The target is phosphoribosylformylglycinamidine synthase subunit PurS, from Pseudomonadota.

Target sequence: MKVRIYVMPRKEVLDPQGKAIMSSLSTLGFSNLQEVRQGKLLELTLAEQNTDKIADIVHEMCKKLLVNEIIEDYNFEIVQNT

Starting nanobody, numbered sequentially along the chain: QVQLVESGGGLVQAGDSLTLSCAASGRTDDLFAMGWFRQHPGKEREFVASISLFSGNTYYADSVKGRFTISRDDVKNMVYLQMNSLKPEDTAVYYCAALPVGKGYFSLSTVDYWGQGTQVTVSS

The predicted pose of the binder on its target:
Amino acid sequence: MKVRIYVMPRKEVLDPQGKAIMSSLSTLGFSNLQEVRQGKLLELTLAEQNTDKIADIVHEMCKKLLVNEIIEDYNFEIVQNT
Amino acid sequence: QVQLVESGGGLVQAGDSLTLSCAASGRTDDLFAMGWFRQHPGKEREFVASISLFSGNTYYADSVKGRFTISRDDVKNMVYLQMNSLKPEDTAVYYCAALPVGKGYFSLSTVDYWGQGTQVTVSS
């Protein structure tokens, strides 16, 4: 089973990389920007086939390592191979 | 801040088809996924189907695969559940549900927004 994890900075938290990107794009002439927020996509391949078990495992992976919940939020999807 | 309104429930006979609709209003740009749960009398709500508003991927409970189809209309902020080959076992209150961005995986424990429910009754 493939899992896609979308990790984004929490809206309440300063995102220095997003602000730097927005500033650079403004300097390059892209002036219609109101906000840039930078996140990451993690793709996992798991041997487990039971989606309920996968959801529990991925949730624990996010809490223990993949997501710093102080400054980040996440969503994930379990994608079947078809 | 998101309101969900279901429609399309009713009384049908086994083998019939029915389409449920869910209209989302309010801050719908903060939603990651929408879908349907159902509740049989005396039981907990169970997952039926969901669609990611991010990827468009669809997900189904095993009991409805091949019979139910979830779809969306992004312009109207509508999600539909097409229910074909209905069985008496499909009799339940169907709830539209929505998962916000940043709230994990579409499940009973993580969904923040619920509709009021619509009754579907399938007679034999």
């Amino acid at each position: 089973m493939k899992v896609r994890i979308y990790v984004m900075p929490r809206k309440e938290v300063l995102d220095p990389q997003g602000k730097a990107i927005m500033s650079s794009l403004s300097t390059l002439g892209f002036s219609n920007l109101q906000e840039v927020r930078q996140g990451k996509l993690l793709e996992l391949t798991l041997a487990e086939q039971n989606t309920d078990k996968i959801a529990d495992i991925v949730h624990e992976m996010c809490k223990k390592l993949l997501v710093n919940e102080i400054i980040e939020d996440y969503n994930f999807e379990i994608v079947q191979n078809t | 801040q998101v309101q969900l309104v279901e429609s399309g429930g009713g009384l049908v006979q086994a083998g019939d088809s029915l389409t449920l609709s869910c209209a989302a209003s309010g801050r719908t740009d903060d939603l990651f996924a929408m879908g349907w749960f159902r509740q049989h009398p005396g039981k907990e709500r169970e997952f039926v189907a969901s669609i990611s508003l991010f990827s468009g991927n669809t997900y189904y409970a095993d009991s409805v695969k091949g019979r139910f189809t979830i779809s969306r209309d992004d312009v109207k902020n509508m999600v539909y559940l097409q229910m074909n080959s209905l069985k008496p076992e499909d009799t339940a209150v169907y709830y539209c549900a929505a998962l916000p961005v940043g709230k994990g995986y579409f499940s009973l424990s993580t969904v923040d927004y619920w509709g009021q429910g619509t009754q579907v009754t399938v007679s034999s």

All structures and outcomes here are computed predictions, and none has been confirmed by experiment.

Step 1 makes the binder substitutions Y59->H/G104->E/Y105->I. Y59 hydrogen bonds to target E77, G104 forms backbone hydrogen bonds with target Y74, N75 and F76, and Y105 rests against target A55, F76 and I78. Predicted binding is worse than that of the starting design, which remains the parent sequence. The variant cannot be placed reliably on the target. One possibility is that a glutamate at 104 crowds the closely paired backbones.

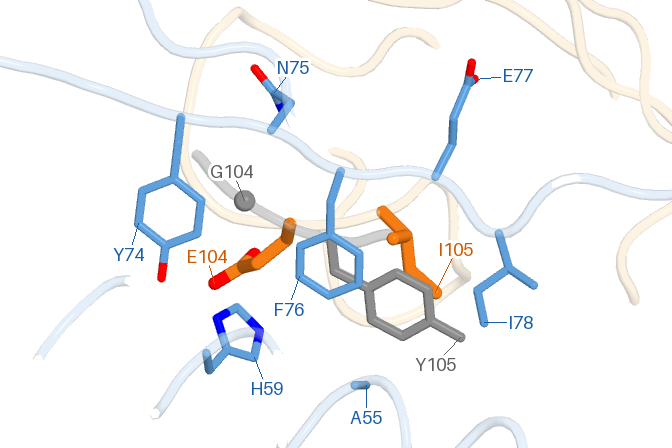
Binder substitutions G104->E/Y105->I near target Y74, N75, F76 and I78, with old side chains in gray, new ones in orange and target residues in blue. Dashes in these pictures mark polar contacts in a single prediction; the text goes by what most predictions agree on, which may be fewer bonds.

Step 2 is R27->W/F32->T/Y105->L. Besides Y105, it replaces binder R27, close to the like charge of target K11, and F32, which lies against target Y6, N75 and E77. Predicted affinity decreases relative to the parent sequence, and the binding geometry becomes uncertain. Losing two aromatic rings from the contact surface may outweigh any relief of charge repulsion.

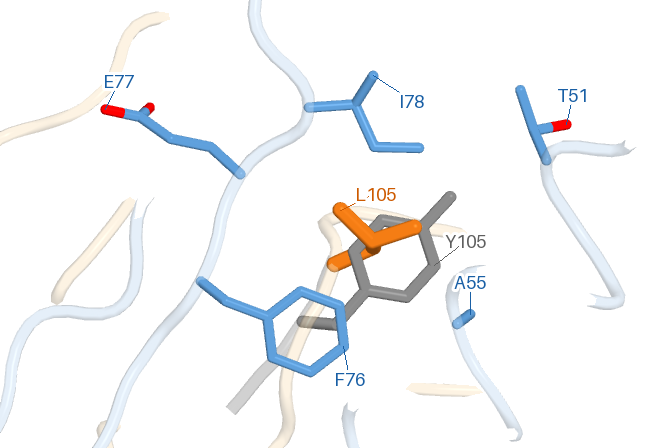
Binder Y105->L beside target A55, F76 and I78.

Step 3 tries F54->E/V101->R/D112->A. Binder F54 leans on target Y6, V101 grazes target N75, and D112 has no lasting contact. Versus the parent sequence, this variant is predicted to be the stronger binder, and it becomes the new parent.

E54 still meets target Y6, and R101 and A112 stay peripheral. Elsewhere, binder Y59 gains a hydrogen bond to the backbone of target I78, while F32 loses touch with target E77. These small shifts do not clearly explain the gain, and no one substitution can take the credit.

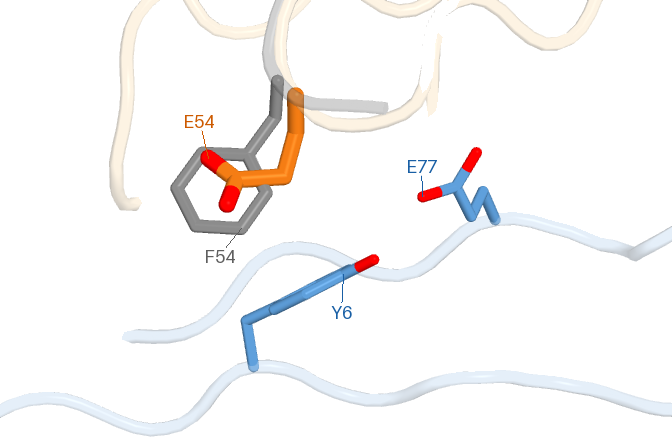
Binder F54->E with target Y6 and E77.

Step 4 is S55->T/L99->P/P100->S. Binder S55 hydrogen bonds to target E77, L99 brushes target N75, and P100 bonds to that asparagine through its backbone. The mutant is expected to bind far less avidly than the parent sequence. No dependable complex emerges. Shifting a proline by one position could reshape CDR3, and threonine's extra methyl could disturb the bond to E77.

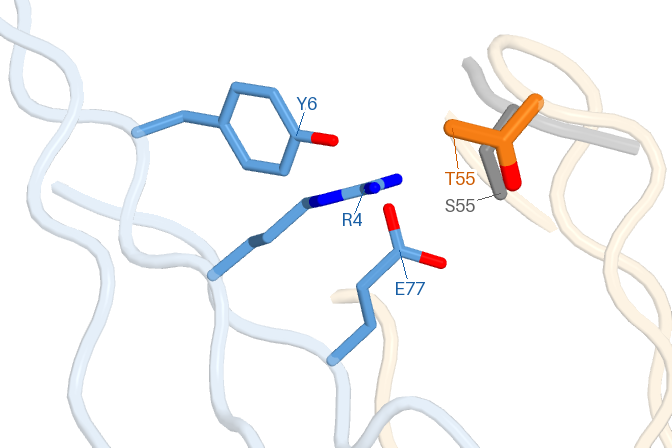
Binder S55->T, laid onto the parent's pose, near target R4, Y6 and E77.

Step 5 introduces F32->W/G102->Y/Y105->R. In the parent, F32 touches target Y6 and N75, the G102 backbone bonds to target N75, and Y105 covers target A55, F76 and I78. The substitutions yield a far looser binder in the prediction, with no trustworthy placement. All three alter bulk or charge at the interface, and arginine seems a poor match for the nonpolar patch under Y105.

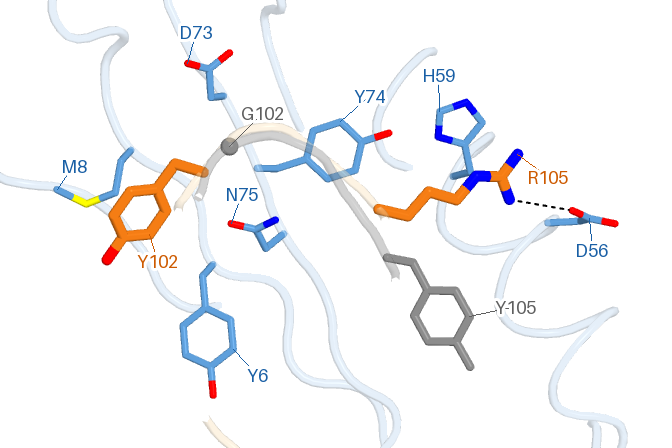
Binder G102->Y/Y105->R, with target residues including D56, D73, Y74 and N75.

Step 6 is Y59->F/P100->R/G102->I. Binder Y59 hydrogen bonds to target E77 and I78 and touches Q80, while the backbones of P100 and G102 both bond to target N75. Relative to the parent sequence, the change greatly weakens the modelled association. The new contacts are unresolved, but proline and glycine have unusual backbone preferences, so replacing both may distort the loop around N75.

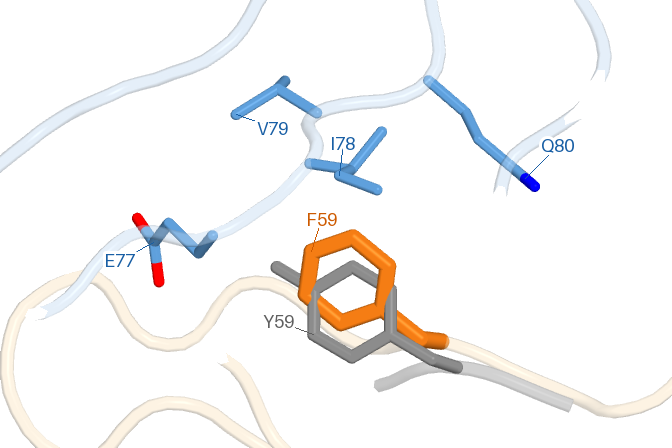
Binder Y59->F near target E77, I78, V79 and Q80.

Step 7 takes Y59->F alone, removing the hydroxyl from the residue that bonds to target E77 and I78. Predicted binding is better than that of the parent sequence, and the substitution is carried forward.

F59 settles against target T51, I78 and Q80. Binder N57 now contacts target E77 and bonds to the I78 backbone, and the backbone of binder Y60 bonds to target Q80. The neighbours appear to more than compensate for the lost hydroxyl. This also points to the CDR3 substitutions as the trouble in step 6.

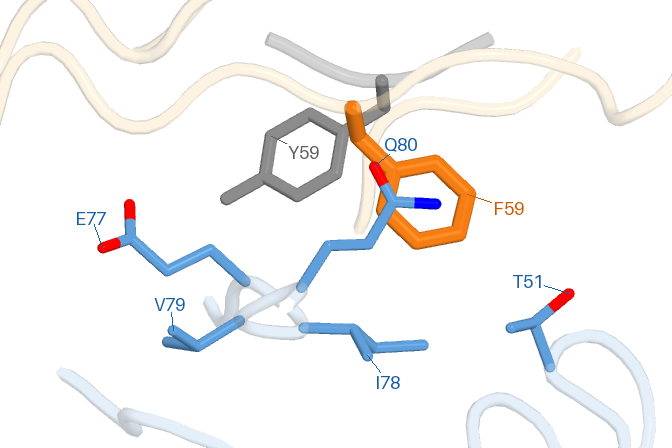
Binder Y59->F among target T51, E77, I78 and Q80.

Step 8 tries F32->V/F59->P/Y105->R. It removes three binder rings: F32 from target Y6 and N75, F59 from its new site, and Y105 from target A55, F76, E77 and I78. Computed affinity drops sharply against the parent sequence, and the binder has no clear orientation. Lost ring packing is a likely cause, perhaps compounded by proline constraining the backbone.

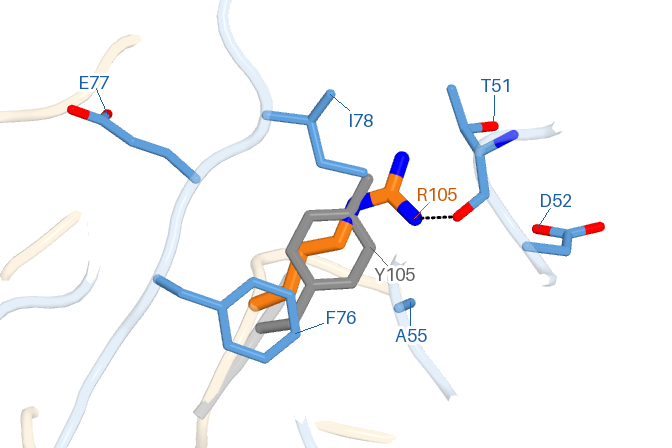
Binder Y105->R near target D52, A55, F76 and I78.

Step 9 is F32->A alone, trimming the binder ring that meets target Y6 and N75 to a methyl group. Versus the parent sequence, this is predicted to be a much weaker binder. With just one change, the complex can no longer be modelled with confidence. The ring probably fills space against the target's strands that alanine cannot reach.

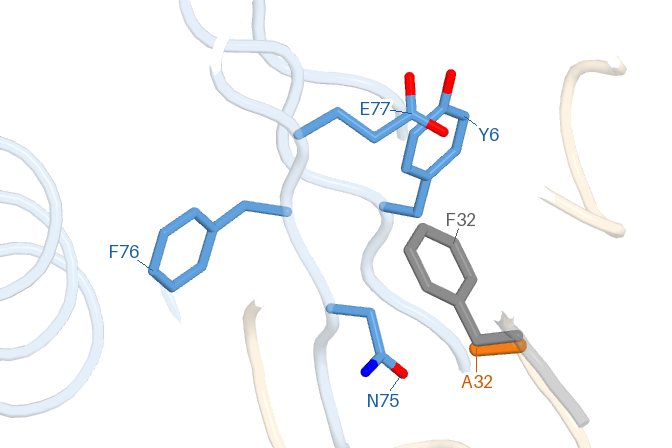
Binder F32->A beside target Y6, N75, F76 and E77.

Step 10 makes S52->N, at a binder serine that hydrogen bonds to target E77. The mutant is expected to bind less avidly than the parent sequence. N52 keeps the bond and presses against E77, and binder N57 adds a bond to the same glutamate, but binder E54 loses contact with target Y6. The larger side chain may nudge CDR2 out of position, so an extra hydrogen bond need not mean a better interface.

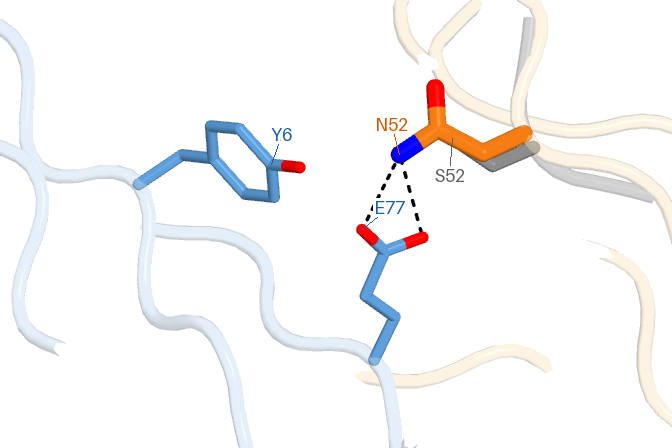
Binder S52->N with target Y6 and E77.

Step 11 is D30->T/E54->S/Y105->R. Binder D30 forms a salt bridge with target K11, E54 touches target Y6, and Y105 covers the patch around target F76. This yields a far looser predicted binder than the parent sequence, with its position left in doubt. Threonine cannot keep the salt bridge, and arginine again brings charge to a largely nonpolar site, so either could contribute.

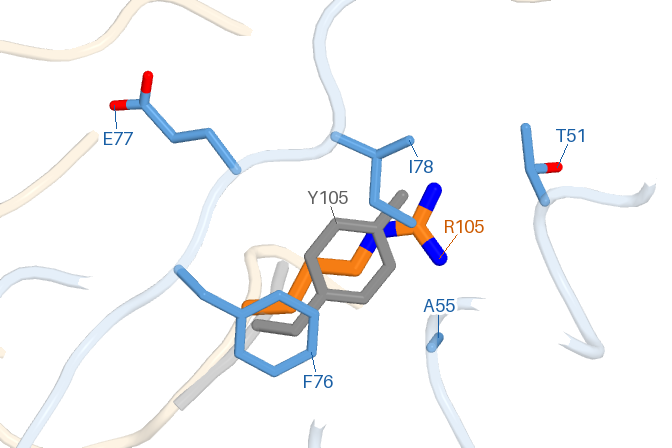
Binder Y105->R with target T51, A55, F76 and I78.

Step 12 combines F32->Y/S55->Q/P100->V. These binder positions supply the ring against target Y6, a hydrogen bond to target E77 and a backbone bond to target N75. Relative to the parent sequence, the computed association weakens greatly, and no reliable contacts can be read. Glutamine may be too long for serine's place, though the added hydroxyl or lost proline could matter as much.

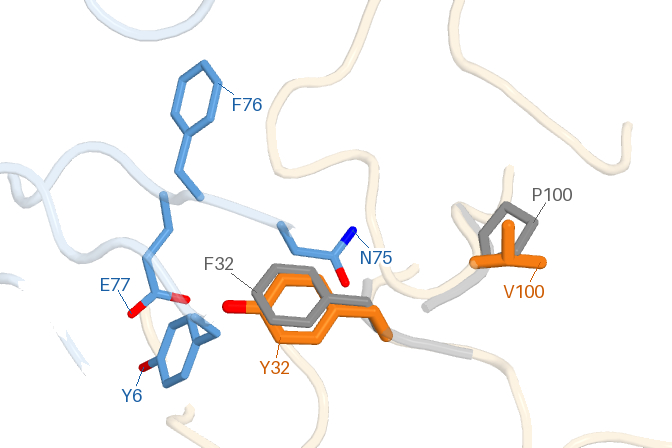
Binder F32->Y/P100->V, laid onto the parent's pose, near target Y6, N75, F76 and E77.

Step 13 is L99->H/R101->N/G104->S. Binder L99 and R101 only skim target N75, whereas G104 pairs with the backbone of target Y74 and F76. Predicted binding is far worse than that of the parent sequence, and no convincing arrangement appears. As in step 1, a side chain at 104 may obstruct backbone pairing, although neither step isolates it.

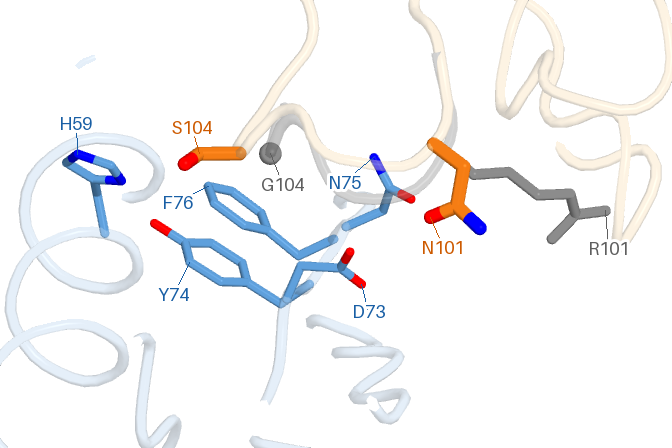
Binder R101->N/G104->S, laid onto the parent's pose, beside target Y74, N75 and F76.

Step 14 tries N57->P/G102->M/Y105->I. Binder N57 touches target E77 and bonds to the I78 backbone, G102 bonds to target N75, and Y105 lies over target F76 and its neighbours. Predicted affinity falls steeply compared with the parent sequence. The docking is uncertain, but proline lacks asparagine's bonding side chain, and the other substitutions may spoil the fit of CDR3.

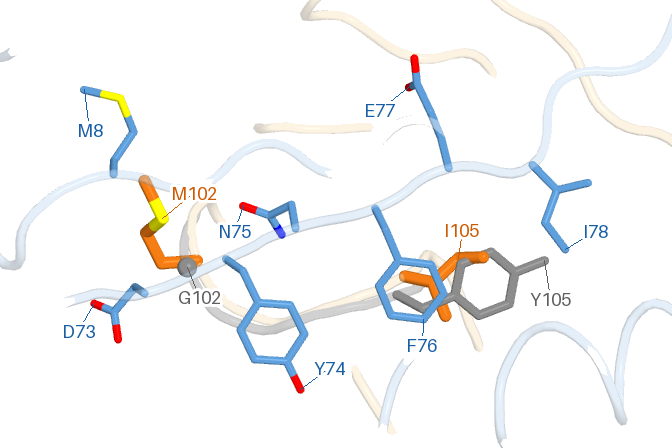
Binder G102->M/Y105->I, with target residues including Y74, N75, F76 and I78.

Step 15 is G102->T alone, at the binder glycine whose backbone bonds to target N75. Versus the parent sequence, the variant is predicted to be much the weaker binder, and it finds no well-defined position. This site probably needs glycine's small size or backbone freedom, which would also fit the results with tyrosine, isoleucine and methionine.

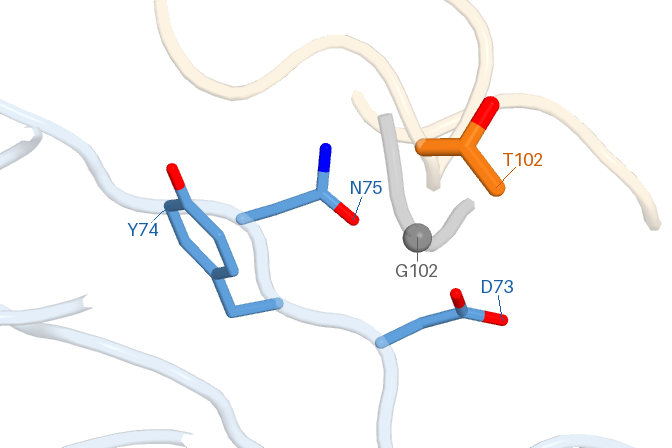
Binder G102->T next to target D73, Y74 and N75.

Step 16 makes T58->P/F59->E/R101->H. Binder T58 grazes target Q80, F59 rests on target T51, I78 and Q80, and R101 brushes target N75. The mutant is expected to bind more avidly than the parent sequence, and it takes over as parent.

E59 lies against target I78 and hydrogen bonds to its backbone, while binder N57 gains contact with target V79. P58 makes no steady contact, and H101 stays marginal. The new bond or a stiffer backbone at 58 may help, but their effects cannot be separated.

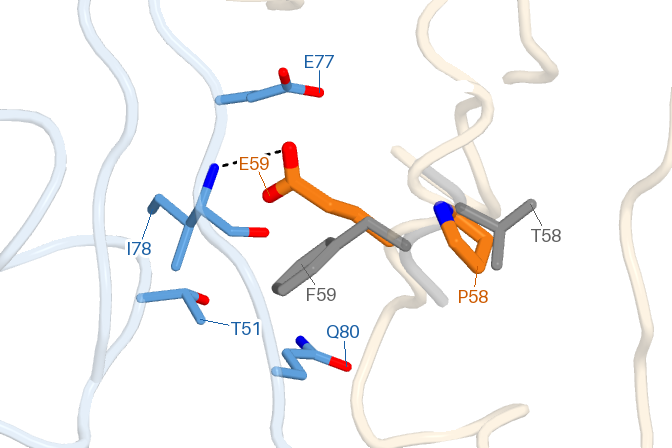
Binder T58->P/F59->E near target T51, E77, I78 and Q80.

Step 17 is E59->P/G102->R/Y105->A. It replaces the binder residues bonding to target I78 and N75, along with the ring over target A55 and F76. This yields a far looser predicted binder than the parent sequence, without a credible bound structure. Losing G102 may be enough, given step 15, and alanine at 105 offers little surface for packing.

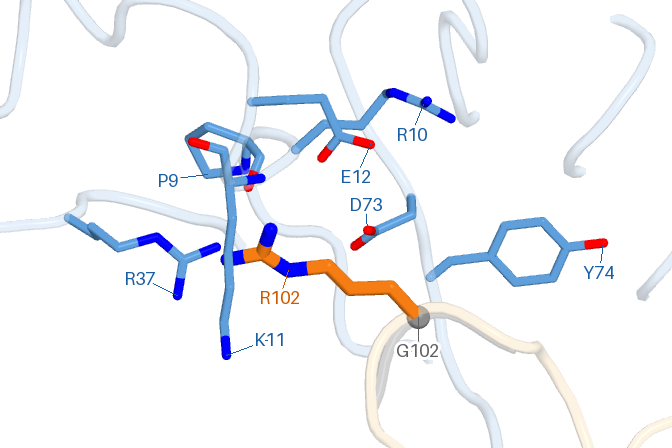
Binder G102->R, laid onto the parent's pose, with target residues including R10, K11, D73 and Y74.

Step 18 tries E54->L/P58->T/H101->R. Binder E54 touches target Y6, P58 has no steady partner, and H101 skims target N75. Relative to the parent sequence, the predicted association is essentially unaltered, so the parent stays. L54 still meets Y6, T58 and R101 make only glancing contacts, and binder N57 loses target V79. Two substitutions from step 16 are undone at no clear cost, which hints that E59 mattered there, unless L54 is compensating.

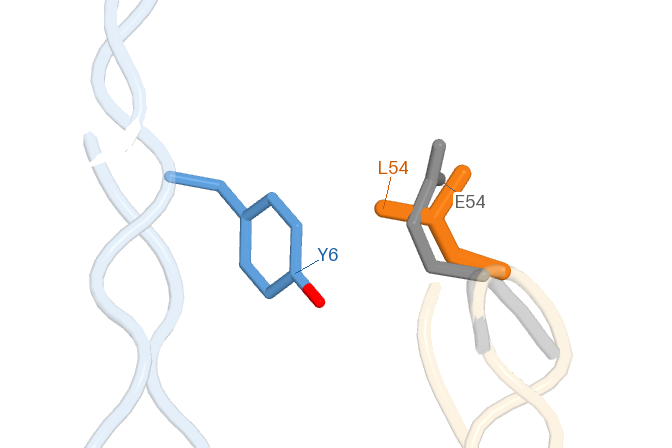
Binder E54->L beside target Y6.

The best design comes from step 16 and is predicted to bind far better than the start, with a confidently modelled interface. It carries F54->E/T58->P/Y59->E/V101->H/D112->A.

Final sequence: QVQLVESGGGLVQAGDSLTLSCAASGRTDDLFAMGWFRQHPGKEREFVASISLESGNPEYADSVKGRFTISRDDVKNMVYLQMNSLKPEDTAVYYCAALPHGKGYFSLSTVAYWGQGTQVTVSS

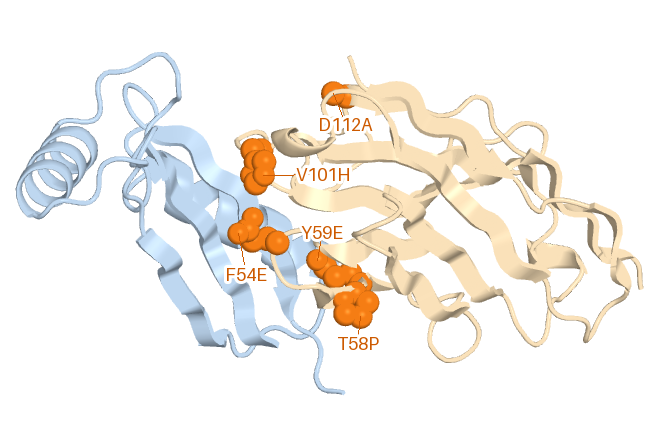
The whole final complex, with the target in pale blue, the binder in pale orange and side chains that differ from the start as orange spheres.

The predictions favor a binder that follows the target strand from Y74 to V79. In CDR3, that means keeping P100, G102 and G104, whose backbones bond to target Y74, N75 and F76, and the Y105 ring over target A55, F76 and I78. In CDR1, they favor the F32 ring against target Y6 and N75, with acidic D30 facing target K11. Single substitutions support F32 and G102 directly, while the evidence for the others comes from combined changes.

In CDR2, the favored design has small hydrogen bond donors, S52 and S55, at target E77, with N57 and E59 reaching the backbone of target I78. There is room to vary binder position 59, where phenylalanine also does well, position 54, where quite different side chains meet target Y6, and the peripheral positions 58 and 101. The predictions argue against shrinking F32, enlarging S52 or giving G102 a side chain and, less directly, against replacing P100, G104 or Y105.